# A minibinder for a cyanobacterial ubiquinone biosynthesis protein

The target is a ubiquinone biosynthesis protein from Cyanophyceae.

Target sequence: MQKGNLGFILKMAQTINPQIYPGRELSINLEELRQLPEGTLGRELAYFFDENGFEPLNSGDWIQRTHDIWHVLTGLSPSKDDEFILQAFTRSQVFRPSSAILVLAGLLTHKCNLQEIIKVIRSGKMAKKLIDWDVESDWATPLTEVREKLGVIPLNQKLEAMNDE

Starting binder: QKKKYSFYQQMEILFAAVAPKVAEKADKKGDDKDPEKIKKKMLLAQLMAAVAFIENSDDDDSEDSEEFIASMIKKLLQ

Folding the sequences together gives this model.
């Protein structure tokens, strides 16, 4: 079978998301995080994994590896509804076509609405760039302090406040 | 003790499964000469697969299993 350009096509398909490598490889050790004091970033991430029965993704690109940390920072649950919101937050932080596709799919299937998406994109643009953040230096830092440093307002609380206005 | 995949992980698995199918089809049609055309087809195929997956999936935790995800991807990519 002739596959002259098949390798090139597959390579192009795998580059729809620009790769982001902030200069250090992240590997999440769930057992070490469980040992941290309550209320710290790492302990809350361990709780997120344990409460939901998930395990860390220690492969893929930096966005994929840090995705669950973004759940903890924003306070968004892993539900489908909250995941579309988190993807909008992600897209506001980085150019990532797969995040944009998921947001659009959520809109087309009526799992999220445009007003919420716009509010979240604005919130994400106001936050500091998470791709520049040295997450490993903050495992033992209280989550409230991490959010304040990064300018991340918990999105469940922020979205409720926005709806009241 | 089933491994549970988050919705995010399910979508990442779906997108990874879609890419080779689009590339294979484009190669057979001779569309491989224009990288931007292939990228647009890839994005559209991923969108269509995501919409179909969302509309055909259920919030039941038992449907988050590896077996369910594989069967759904197989149906969507036939």
């Amino acid at each position: 079978m002739q596959k002259g350009n098949l390798g090139f096509i597959l390579k192009m398909a795998q580059t729809i998301n620009p790769q982001i490598y902030p200069g250090r490889e992240l590997s999440i050790n769930l057992e070490e995080l469980r040992q941290l004091p309550e209320g710290t970033l790492g302990r809350e991430l361990a709780y997120f994994f344990d409460e939901n029965g998930f395990e860390p993704l220690n492969s893929g690109d930096w966005i994929q590896r840090t995705h669950d940390i973004w759940h903890v920072l924003t306070g968004l649950s892993p539900s489908k509804d909250d995941e579309f919101i988190l993807q909008a937050f992600t897209r506001s932080q980085v150019f990532r076509p797969s995040s944009a596709i998921l947001v659009l799919a959520g809109l087309l299937t009526h799992k999220c609405n445009l007003q919420e998406i716009i509010k979240v994109i604005r919130s994400g643009k106001m936050a500091k760039k998470l791709i520049d953040w040295d997450v490993e230096s903050d495992w033992a830092t209280p989550l409230t302090e991490v959010r304040e440093k990064l300018g991340v307002i918990p999105l469940n609380q922020k979205l409720e406040a926005m709806n009241d206005e | 003790q089933k491994k549970k995949y988050s919705f995010y992980q399910q979508m990442e698995i779906l997108f990874a499964a879609v890419a080779p199918k689009v590339a294979e089809k484009a190669d057979k049609k001779g569309d491989d000469k224009d990288p931007e055309k292939i990228k647009k087809k890839m994005l559209l195929a991923q969108l269509m697969a995501a919409v179909a997956f969302i509309e055909n999936s259920d919030d039941d935790d038992s449907e988050d299993s590896e077996e369910f995800i594989a069967s759904m991807i197989k149906k969507l990519l036939q």

All structures and outcomes here are predictions from a structural model, plausible but untested by experiment.

## The binder's loops and first helix

The starting design is the reference until a variant improves on it. D32L and D59R replace binder loop aspartates: Asp32 hydrogen-bonds to target Asn5, and Asp59 forms a salt bridge with target Lys80. Predicted affinity is about the same. Neither new residue holds a contact, but binder Asp58 now pairs with target Lys80 and Lys111, which may compensate.

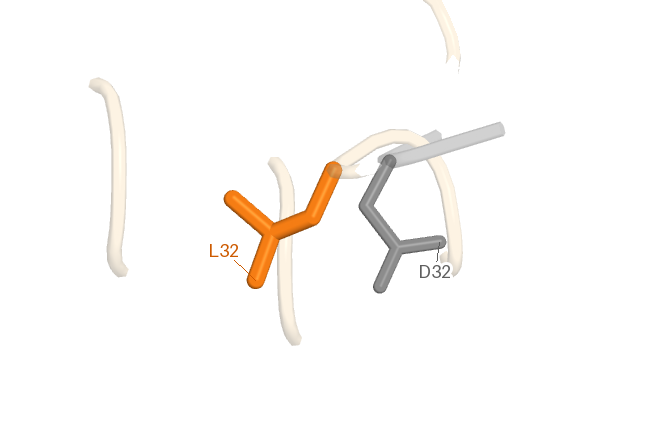
D32L, with the old binder laid onto the new pose, the old side chain gray and the new orange; target residues, blue in other close-ups, are too distant to appear. Here and below, any dashes link polar atoms that lie close in one sampled model; some don't hold up in repeat predictions, and the text doesn't count them.

Y5R changes a residue that grazes target Phe54, and M11L one that rests on target Leu102. The modelled interaction gets much weaker. Arg5 remains peripheral and Leu11 keeps its partner, so their contacts do not explain the drop.

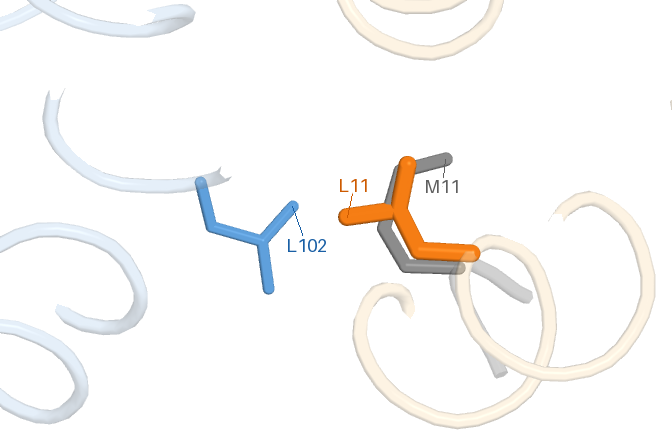
M11L beside target Leu102.

Y8K replaces a ring lying against target His67, Glu83 and Gln87, while D32L again alters the partner of target Asn5. Expected affinity holds steady. The target's Asn5 and Gln87 contacts go, as do hydrogen bonds to its Gln64 and Lys80. Binder Lys8 still reaches target His67 and Glu83, where its positive charge may offset the losses.

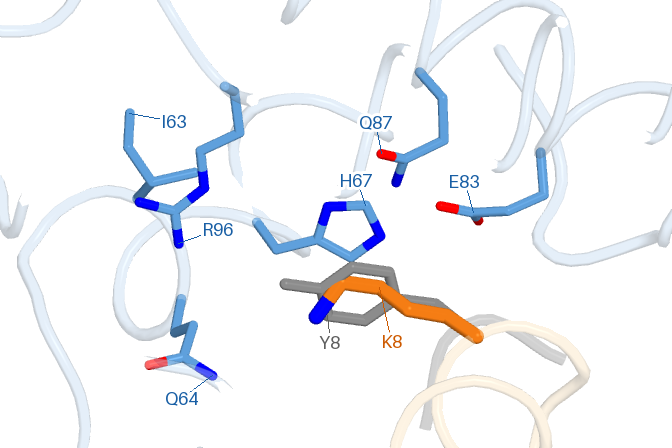
Y8K with target residues including His67, Glu83 and Gln87.

## Side chains along both binder helices

M42K changes the neighbor of target Ala13 and Ile16, and L47F a leucine set against target Ile101, Leu104, Ala105 and Leu108. Predicted affinity is lower. Phe47 keeps those partners, whereas Lys42 makes no lasting contact. A charge facing nonpolar surface is a plausible cause, though the bulkier ring may contribute.

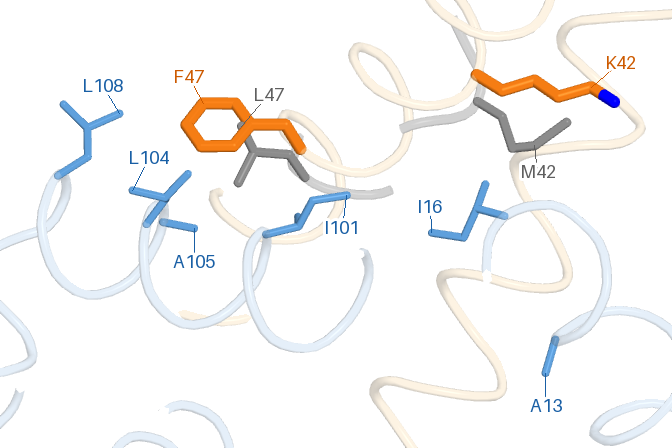
L47F and M42K with target Ala13, Ile16, Ile101, Leu104, Ala105 and Leu108.

D32E lengthens the side chain bonded to target Asn5, and I54F enlarges one nestled among target Phe84, Ala105, Thr109 and Lys111. The pair is expected to reduce affinity sharply. Glu32 loses its contact, and the new ring trades target Thr109 and Lys111 for Lys80 and Leu102. Binder Phe7 leaves target Glu83 and Phe84, suggesting that the ring crowds it out.

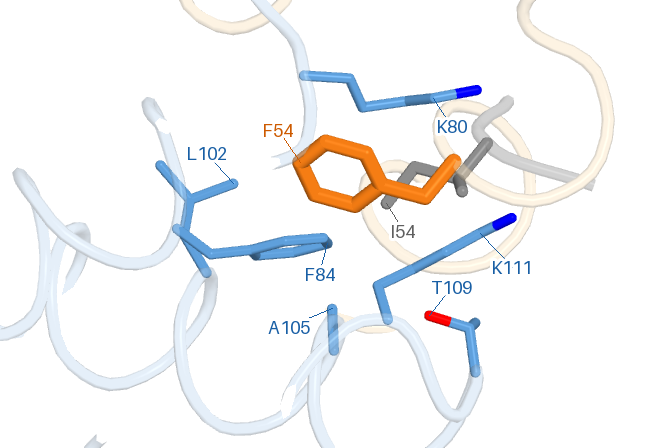
I54F among target Lys80, Phe84, Leu102, Ala105, Thr109 and Lys111.

Y8M revisits the tyrosine against target His67, Glu83 and Gln87, and Q46E alters a glutamine skimming target Ile16 and Ile101. Predicted affinity is far lower. Met8 retains only target His67, perhaps because it lacks the polar tip that tyrosine and lysine offer. Glu46 also leaves a charge beside nonpolar residues, so either mutation could be responsible.

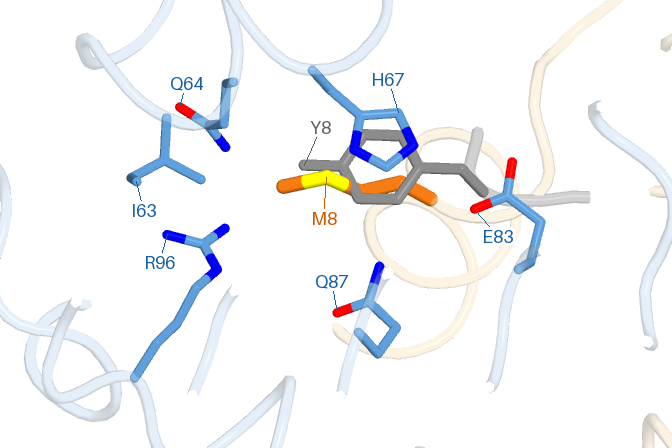
Y8M with target residues including His67, Glu83 and Gln87.

F7L removes the ring that meets target Lys80, Glu83 and Phe84, and L47R changes the leucine on the target's Ile101 to Leu108 patch. The modelled interaction becomes much weaker, and the binder cannot be placed reliably. Both the smaller side chain and the charge on a hydrophobic patch are likely costs.

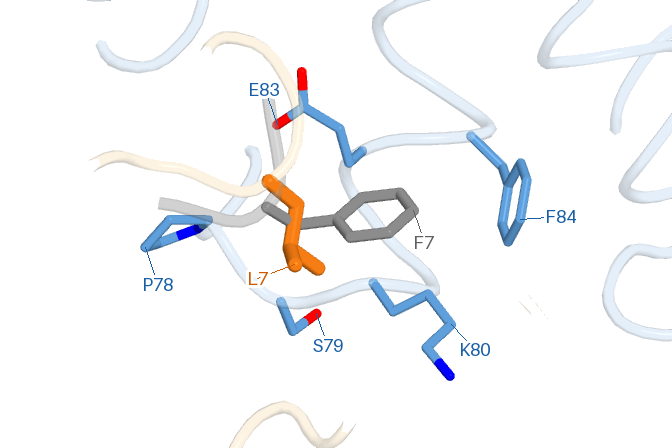
F7L with target Pro78, Ser79, Lys80, Glu83 and Phe84.

A26K and I38A both face target Ile9, which binder Ala26 brushes and Ile38 leans on. Expected affinity falls steeply. Neither replacement keeps a contact. Alanine is probably too short to cover the target isoleucine, and lysine is a poor chemical match for it.

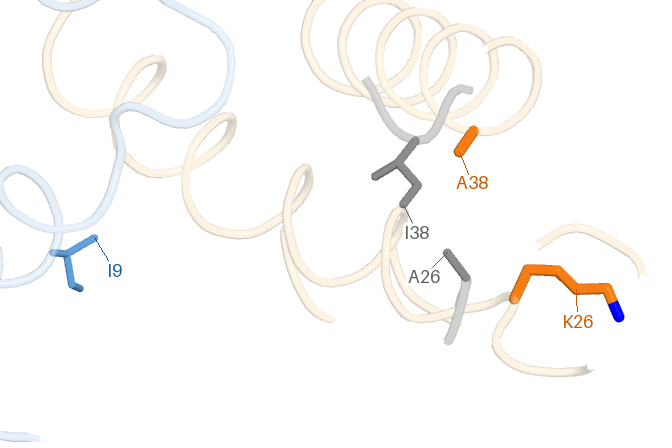
I38A and A26K around target Ile9.

D27E alters a residue at the fringe of target Asn5 and Ile9, and A50L one just reaching target Ala105. The modelled interaction gets weaker. Glu27 holds no contact, while Leu50 meets target Ile101, Leu102 and Ala105. Other binder residues lose contacts with target Lys80, Gln87 and Leu102, so the added bulk may shift the fit.

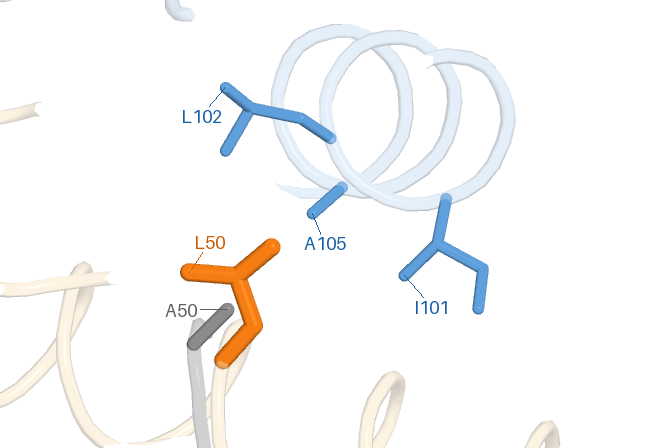
A50L against target Ile101, Leu102 and Ala105.

F7H swaps the ring beside target Lys80, Glu83 and Phe84, and V51I extends a valine touching target Ala105, Leu108 and Thr109. Predicted affinity is much lower. His7 meets only target Ser79 and Lys80, and Ile51 loses target Leu108. A smaller, more polar ring probably suits target Phe84 poorly, although its effect is not isolated.

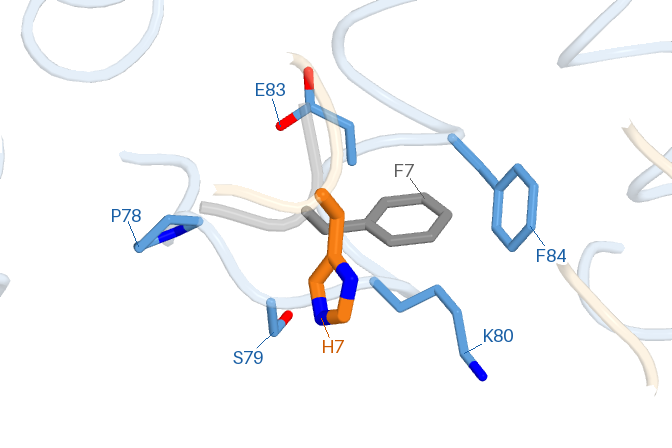
F7H with target Pro78, Ser79, Lys80, Glu83 and Phe84.

F7L and Y8W change adjacent rings that together cover target His67, Lys80, Glu83, Phe84 and Gln87. This is expected to reduce affinity greatly. No dependable binding arrangement emerges. Every variant lacking binder Phe7 has fared badly, which implicates that position, though each carries another mutation.

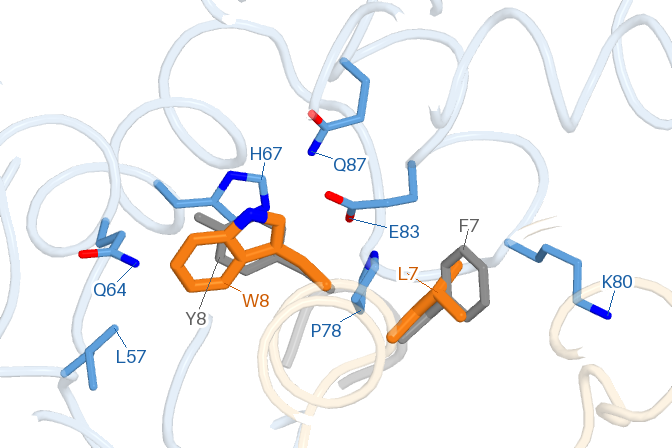
Y8W and F7L with target residues including His67, Lys80, Glu83 and Gln87.

D32S shortens the partner of target Asn5, and I54K replaces the isoleucine among target Phe84, Ala105, Thr109 and Lys111. The modelled interaction is far weaker, with the binder's placement left uncertain. Since earlier variants tolerate losing Asp32, suspicion falls on Lys54, which would bring positive charge into a nonpolar site flanked by target lysines.

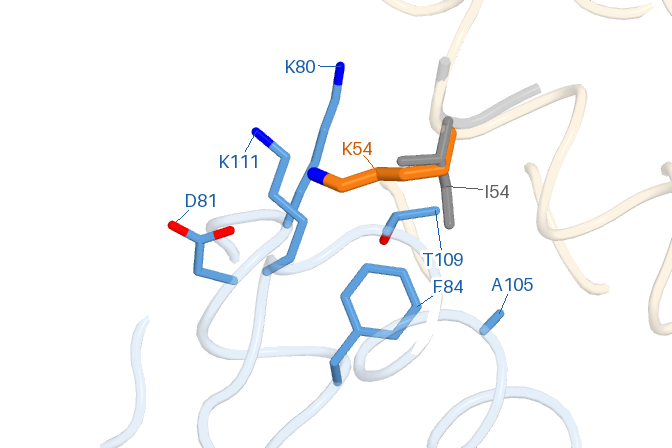
I54K with target residues including Lys80, Phe84 and Lys111.

## Around the target's N-terminal helix and neighboring surfaces

P20F replaces a proline lightly touching target Leu10, and L47I reshapes the leucine on target Ile101, Leu104, Ala105 and Leu108. Predicted affinity hardly moves. Phe20 meets target Met12, while Ile47 keeps only target Ile101 and Leu104. Gains and losses may cancel.

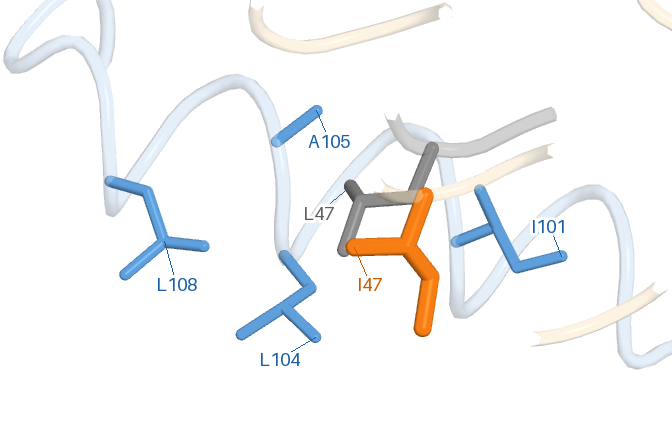
L47I with target Ile101, Leu104, Ala105 and Leu108.

Y5L changes the tyrosine grazing target Phe54, and L43R a leucine bridging target Ile16 and Ile101. The modelled interaction is essentially unchanged. Leu5 stays marginal, and Arg43 retains only target Ile101. Arginine's hydrocarbon stem may stand in for leucine while its charge reaches water.

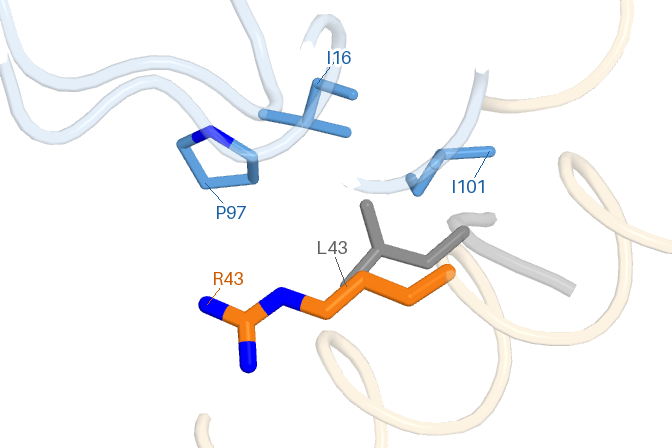
L43R with target Ile16, Pro97 and Ile101.

S6A removes the hydroxyl from a serine against target Phe54, and I38M replaces the isoleucine on target Ile9. Predicted affinity drops a long way. Ala6 keeps its contact, but Met38 has none, and binder Met42 leaves target Ile16. As with I38A, lost packing at position 38 may matter, though the serine could also help cap the binder's first helix.

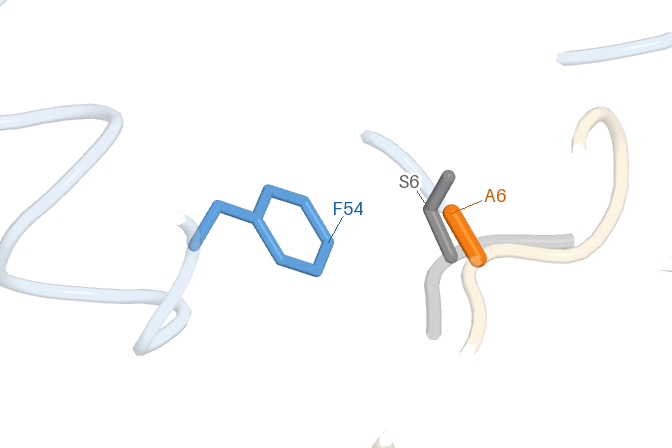
S6A beside target Phe54.

M11S shrinks the residue on target Leu102, and A16G trims an alanine with no regular target partner. Predicted affinity is higher, and this variant becomes the reference. Ser11 makes no lasting contact, while Gly16 lightly meets target Ile9, Met12 and Ala13. Binder Phe15 moves from target Leu102 to Ala13, and binder Glu12 and Lys4 gain hydrogen bonds to the target's Gln14 and Asn52 backbone, respectively. Less bulk may let the helix settle closer, but neither mutation can be credited alone.

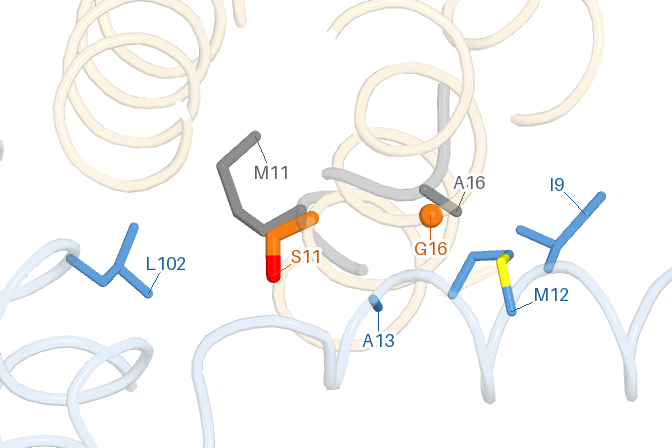
A16G and M11S with target Ile9, Met12, Ala13 and Leu102.

On this reference, P20Q replaces a proline now resting on target Met12, and E55L a glutamate against target Thr109. The modelled interaction gets stronger, and both mutations are kept. Gln20 spans target Phe8 and Met12, Leu55 stays on target Thr109, and binder Met42 gains target Thr15. Glutamine's longer reach, a helix freed of proline and leucine's nonpolar surface could each contribute.

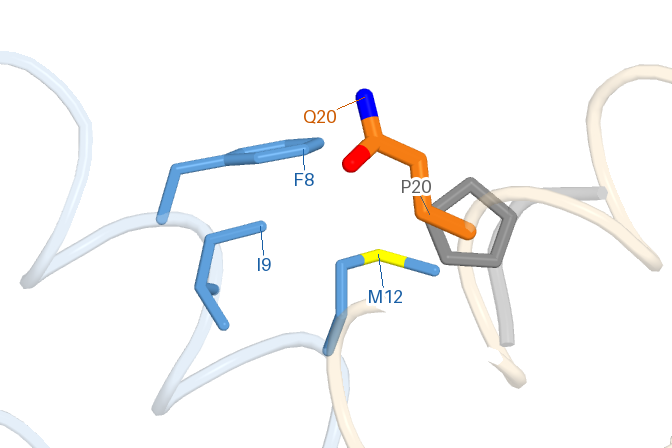
P20Q with target Phe8, Ile9 and Met12.

## The interface as a whole

The best design by prediction carries M11S, A16G, P20Q and E55L: QKKKYSFYQQSEILFGAVAQKVAEKADKKGDDKDPEKIKKKMLLAQLMAAVAFILNSDDDDSEDSEEFIASMIKKLLQ

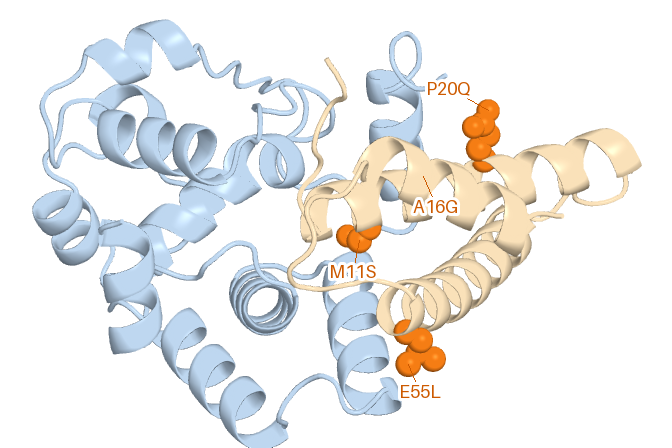
The final complex, with the target pale blue, the binder pale orange and the changed side chains as orange spheres.

Because mutations come in pairs, the preferences of single positions are inferences. On the binder's first helix, the predictions favor phenylalanine at 7 against target Phe84, and a long, polar-tipped residue at 8, tyrosine or lysine, near target His67 and Glu83. They also favor small residues at 11 and 16 together, with binder Glu12 hydrogen-bonding to target Gln14 and Gln64. Glutamine at 20 is favored in combination with leucine at 55.

On the second helix, the predictions favor keeping isoleucine at 38 and 54, methionine at 42, and moderately sized nonpolar residues at 47 and 51 along the target's Ile101 to Thr109 face. They argue against positive charge at binder positions 42, 47 and 54, and against extra bulk at 50 or 54, while 32, 43 and 59 appear more forgiving. Overall, the modelled target seems to reward a close fit of both helices more than larger side chains.